# Side-chain changes in a minibinder against a Knr4/Smi1-like protein

The target is a Knr4/Smi1-like domain-containing protein from Gammaproteobacteria. Its binding site consists mostly of loops, with aromatic side chains interspersed among acidic ones.

Target sequence: MYCFPPSGLPEISGEHSLPEDLKEFYRECGGIKFFVGTDYAMEIVSPDNLVSSNPVILPEGWEEYIPENDISNDWYIIAEAGSEQRISIGLGENRIGKCYDSFWDIHASPGECPVLALSFSELLENIFNCKGGYWFWLADDFSNLDDAYD

Starting binder, 94 residues: MSRPPRRPKLKDAAIHLRGVVEQLMMAEEPDREAMARATRSALDSLIEGGFYEEAERIKEEALKAIRGGLTKEEFEEVAFAIVEQLRRARRKLR

Predicted complex (target, then binder):
Amino acid sequence: MYCFPPSGLPEISGEHSLPEDLKEFYRECGGIKFFVGTDYAMEIVSPDNLVSSNPVILPEGWEEYIPENDISNDWYIIAEAGSEQRISIGLGENRIGKCYDSFWDIHASPGECPVLALSFSELLENIFNCKGGYWFWLADDFSNLDDAYD
Amino acid sequence: MSRPPRRPKLKDAAIHLRGVVEQLMMAEEPDREAMARATRSALDSLIEGGFYEEAERIKEEALKAIRGGLTKEEFEEVAFAIVEQLRRARRKLR
């Protein structure tokens, strides 16, 4: 595990908010790398890389299938891993702090997009407790919390 | 039980199929050889993970595109069918 020096809070849309646990994190840490050198290495992104999920994640040509008022429009990238695996965090007024599996084939897809954590702090706890065997949501004993759209 | 882990194998298949789906959605002239290679790798991973029905359906859909002669709309229908099979497999793990 490697924690980068703090680099301030991310800049986000005025319609969105940083939950307190995420603000406290970025005041002390500018991102974290976990399990470096393994197939399951993960990174909590730096403040500059906390950006809207849809433009980054969706394959070209898929953005027009996202409804204008879709809840994923409130999602920002919070974590990255190999093979372009990403996790989103919701920063909108509803569902604030929830983290989602934003891999390309399920991102923003009702009924297919699992909640991986109910808060940023829980996301960190899940990563820490995984011990590097698999990404925590791939473990056979991981219980789905709900669908993102429930 | 001695069954291999299923979720990592499904993830590997989806990684290979991302490029196939992007070709089907975006390319004026999809690279059929590249799609065939990526599909084969994805099918291997699905079979190792025990996703036999999904592998069979993905093989059938991908062959339509690899043979050529599809309209743009038909390529898109193949892409959506492939993604639906990945989602079906993922639902089996819930």

The binder's first helix runs from target Y134 and L138, past F103 and W104, to W62 and Y65. Its fourth helix also meets W62 and W104, and presents arginines to target D105 and E112.

All structures and changes in binding described here are computed, and none has been checked by experiment. Each round mutates the template, meaning the best design so far, and is compared with it.

## Round 1: P8→L and E76→R

Together, P8→L and E76→R are predicted to be highly advantageous. In helix 1, the proline rests against target Y134, whereas leucine reaches Y40 and may also suit the helix better. In helix 4, E76 only grazes target Y65, and arginine finds no lasting partner. The contacts point toward leucine, but neither mutation is tested alone. Both enter the template.

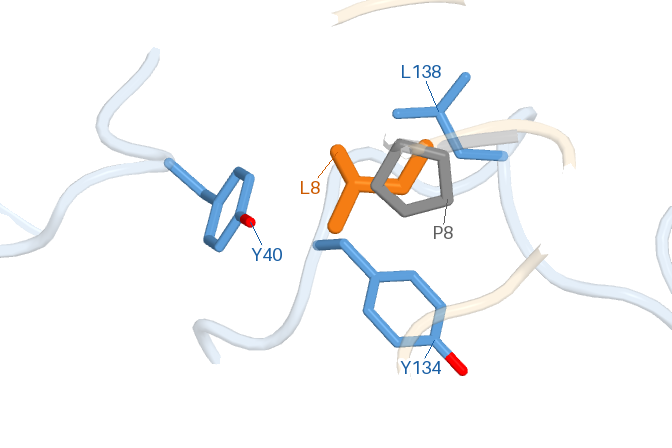
P8→L near target Y40, Y134 and L138, with the old side chain gray, the new one orange and target residues blue. The close-ups each come from a single predicted structure, whose polar contacts are dashed; the discussion ignores those that don't recur across predictions.

## Round 2: K11→F

K11→F, in helix 1, is expected to hurt. Lysine hydrogen-bonds to target Q85 while lying against F103, W135 and L138. Phenylalanine keeps the aromatic neighbors, but its ring cannot make that bond, a plausible reason for the setback. Binder L8 also loses target Y40. The template keeps lysine.

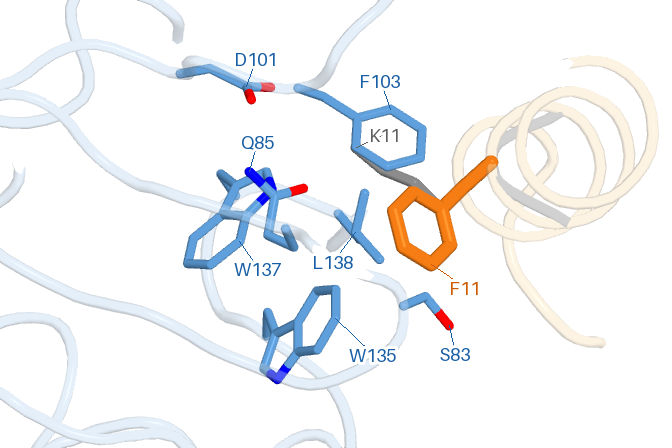
K11→F among target Q85, F103, W135 and L138.

## Round 3: F80→E

The helix 4 mutation F80→E is predicted to be tolerated, leaving the template as it is. Phenylalanine leans on target W62, while glutamate makes no consistent contact. That aromatic pairing apparently contributes little.

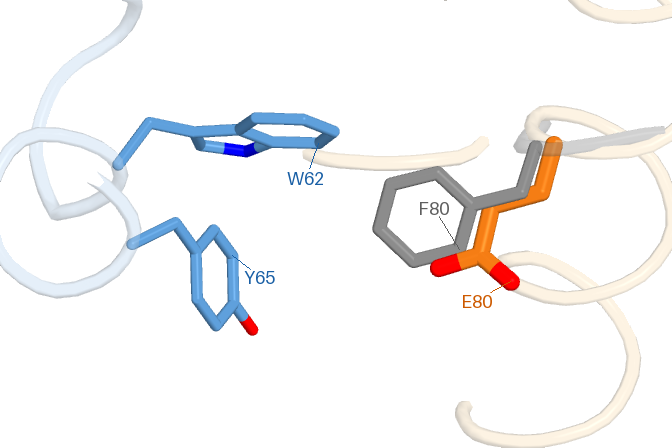
F80→E beside target W62 and Y65.

## Round 4: F80→L

Little change is expected from F80→L. Although hydrophobic, leucine also gives up the contact with target W62. Two very different replacements now suggest that the ring is dispensable, though neither displaces it from the template.

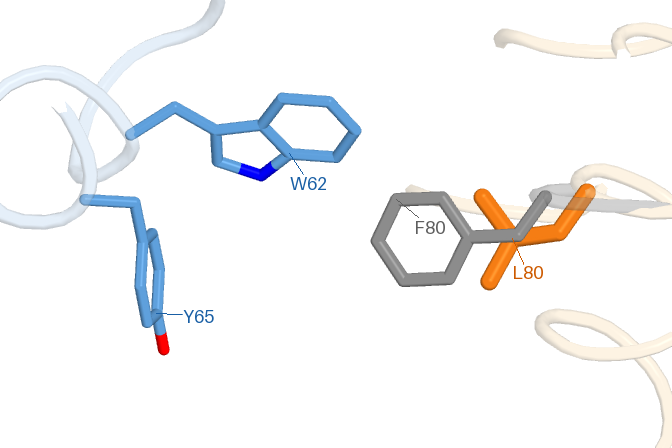
F80→L with target W62 and Y65.

## Round 5: R7→P and R90→L

Combining R7→P with R90→L is predicted to be severely damaging, and neither is kept. In the template, R7 hydrogen-bonds to the target backbone at W137, A139 and F142, and R90 in helix 4 forms a salt bridge with target D105. The variant cannot be placed reliably, so its contacts are unknown. Proline may disturb helix 1 and leucine removes a charge, but their effects cannot be separated.

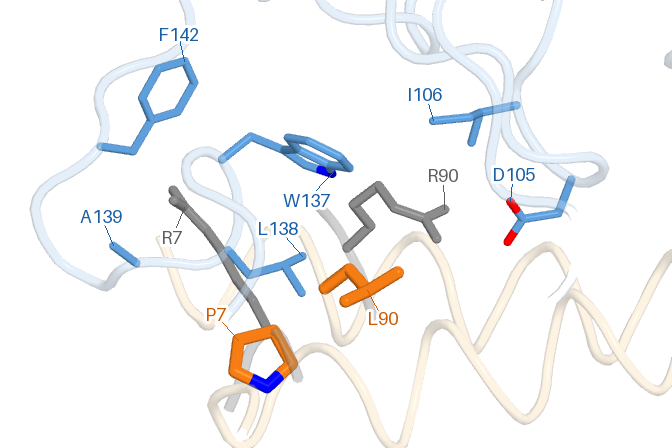
R7→P and R90→L overlaid on the earlier pose, with target D105, I106, W137, L138 and A139.

## Round 6: M26→H

M26→H is predicted to be neutral and is not adopted. This helix 1 methionine just brushes target E60, and histidine only skims P59, E60 and W62, as one might expect at the rim of an interface.

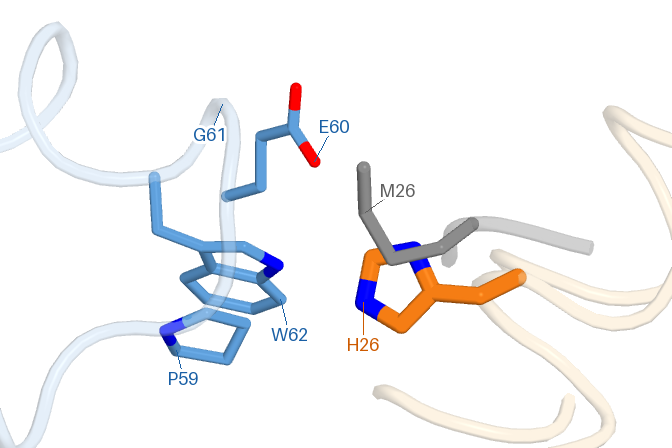
M26→H near target P59, E60, G61 and W62.

## Round 7: M25→L

Next door, M25→L is expected neither to help nor to hurt. Both side chains sit against target W62, so leucine seems to offer the indole an equivalent nonpolar surface. Methionine stays.

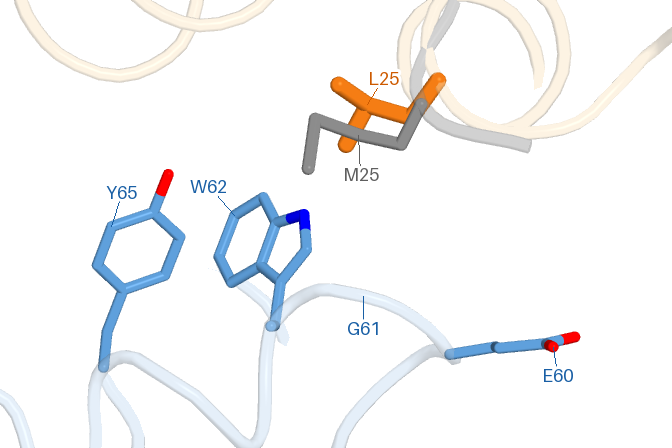
M25→L alongside target W62 and Y65.

## Round 8: K11→R and L17→P

The pair K11→R and L17→P is expected to hurt badly and is discarded. Template K11 bonds to target Q85, while L17 scarcely reaches W104; the variant has no trustworthy placement. Proline lacks the amide hydrogen needed in the middle of helix 1 and is the likelier culprit, although arginine is not tested separately.

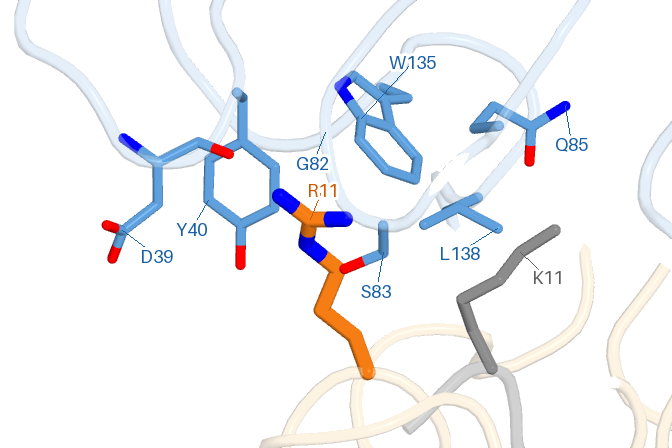
K11→R overlaid on the earlier pose, near target Y40, S83, Q85 and W135.

## Round 9: L8→F and R90→F

Introducing L8→F with R90→F is predicted to be very damaging. Both rings find partners: F8 meets target Y40, W135 and L138, and F90 meets F103, D105 and I106. However, the salt bridge to D105 disappears, as does binder R7's bond to the target A139 backbone. Added packing may not repay those polar losses, though either mutation could be responsible. The template is unchanged.

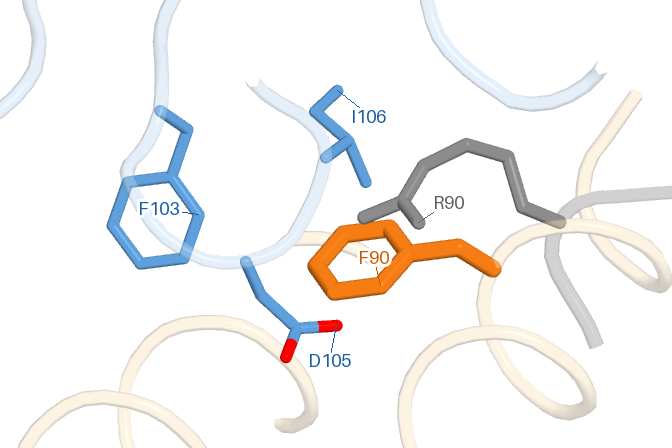
R90→F against target F103, D105 and I106.

## Round 10: K11→N

K11→N is expected to help greatly, and it joins the template. Asparagine retains the hydrogen bond to target Q85 and the contact with F103 but releases W135 and L138. Meanwhile, binder L8 gains target W135, A14 settles against target W104, and R18 bonds to the target I57 backbone. A shorter polar side chain may let helix 1 seat more closely.

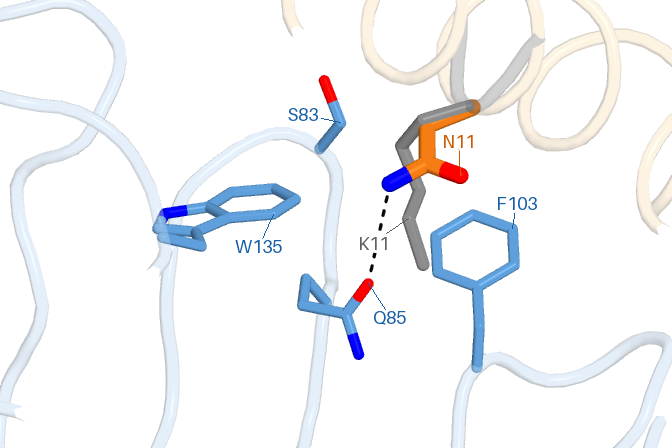
K11→N near target S83, Q85, F103 and W135, with the old binder overlaid on the new pose.

## Round 11: A14→L

A14→L is predicted to be damaging, so alanine remains. This helix 1 residue faces target F103 and W104 and bonds to W104 through its backbone. Leucine preserves all that and adds D105, but binder N11 loses target Q85, L8 loses W135, and L86 loses D105. The extra bulk probably shifts the helices.

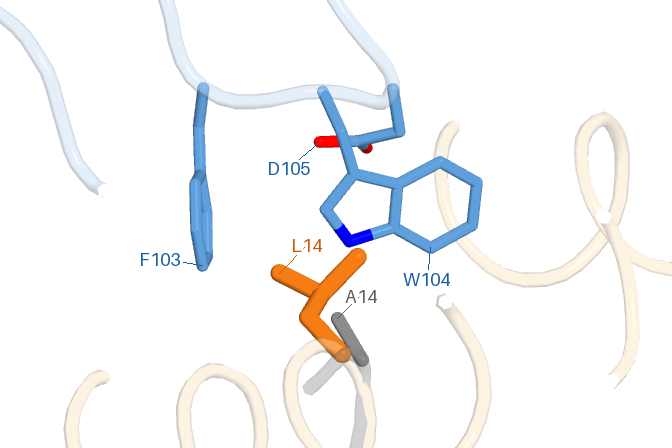
A14→L beside target F103, W104 and D105, with the old binder overlaid on the new pose.

## Round 12: N11→F and R76→Y

Making both N11→F and R76→Y is expected to hurt substantially, and neither carries forward. Phenylalanine adds target W135 and L138 but forfeits the Q85 hydrogen bond, while binder L8, A14 and I15 each lose an aromatic contact. Position 76 goes from skimming target E64 and Y65 to no stable contact. Round 2 casts suspicion on phenylalanine, without clearing tyrosine.

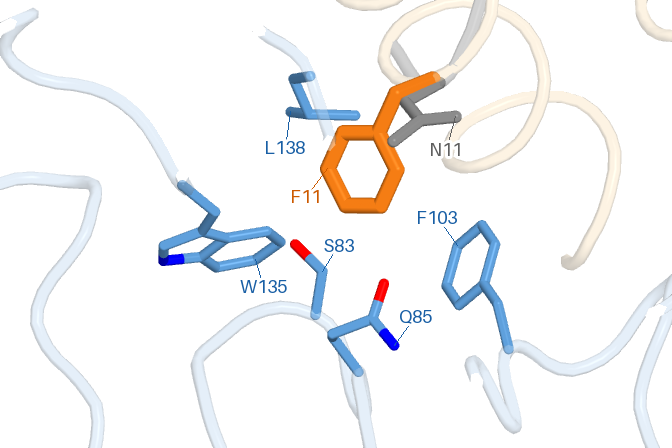
N11→F among target Q85, F103, W135 and L138, with the old binder overlaid on the new pose.

## Round 13: M25→R

M25→R is predicted to be strongly damaging and is dropped. Methionine contacts target W62 and Y65, whereas arginine keeps only W62. Farther along the helix, the bonds from binder N11 to target Q85 and from R18 to the target I57 backbone vanish. Since leucine is tolerated here, arginine's charge or length probably fits this aromatic patch poorly.

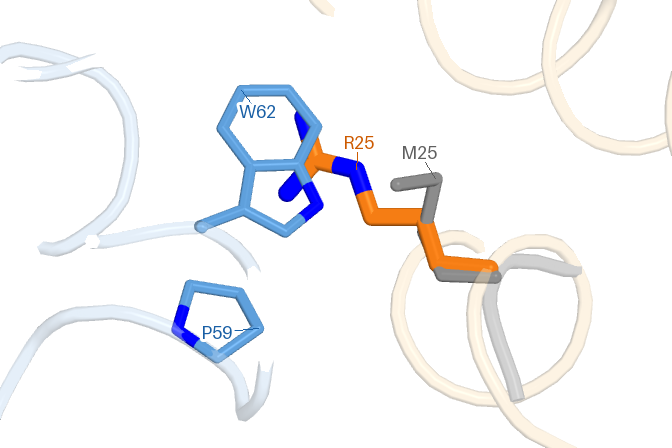
M25→R near target P59 and W62, with the old binder overlaid on the new pose.

## Round 14: R7→K and N11→S

R7→K paired with N11→S is expected to hurt considerably, so the template stands. Lysine stays against target L138 but exchanges arginine's salt bridge with D101 for a bond to the W137 backbone. Serine still touches target F103 but misses Q85, perhaps because it is too short. Either loss could matter.

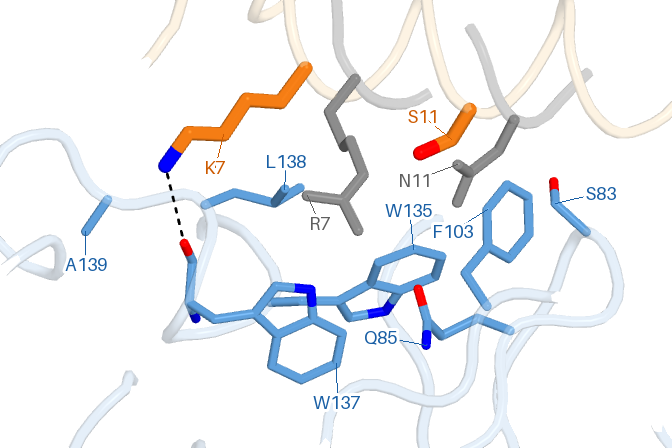
R7→K and N11→S with target Q85, F103, W137 and L138.

## Round 15: R7→T

R7→T is predicted to be advantageous and becomes part of the template. Threonine keeps the contact with target L138 and gives up the D101 salt bridge, which therefore appears unnecessary. The contacts do not explain the gain.

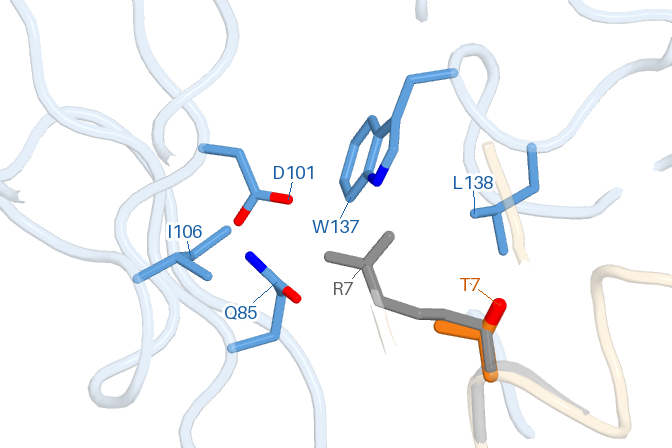
R7→T near target D101, W137 and L138.

## Round 16: R90→T

On its own, R90→T is expected to hurt severely and is not retained. Arginine lies along target F103 and I106 and pairs with D105, while threonine hardly reaches D105. Contacts near the binder's N-terminus also rearrange. Both reach and positive charge seem to matter, consistent with the paired mutations that put leucine or phenylalanine here.

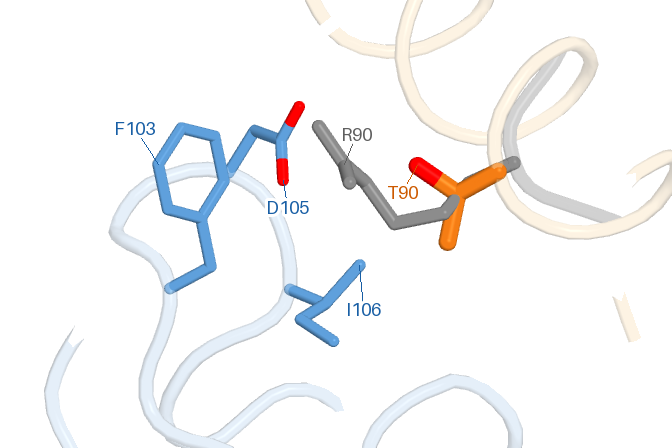
R90→T beside target F103, D105 and I106.

## The final design

The best design is the round 15 template, carrying R7→T, P8→L, K11→N and E76→R. Its interface is modelled with confidence, and it is predicted to bind far better than the starting design.

Final sequence: MSRPPRTLKLNDAAIHLRGVVEQLMMAEEPDREAMARATRSALDSLIEGGFYEEAERIKEEALKAIRGGLTKEEFREVAFAIVEQLRRARRKLR

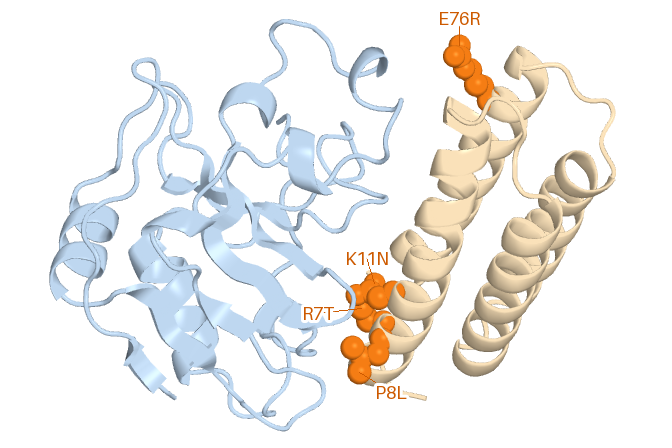
The final complex, with the target pale blue, the binder pale orange and side chains that differ from the start as orange spheres.

## What this target wants from a binder

The predictions favor a first helix that lies close to the target's aromatic residues. On the binder, that means compact, polar asparagine at 11, small alanine at 14, threonine over arginine at 7, and nonpolar methionine or leucine at 25. The bond from N11 to target Q85 is absent from the final model, so size may count as much as hydrogen bonding. Leucine at 8 fits against target Y40 and W135, although its benefit is never separated from that of R76.

On helix 4, the predictions favor arginine at 90, paired with target D105. Binder I15, R18, V21, V83, L86, R87 and R91 also line the interface but are untested, while positions 26 and 80 accept the replacements tried.

The models argue against bulky hydrophobic residues at 11 or 14, arginine at 25, removing the arginine at 90 and, more tentatively, new prolines in helix 1.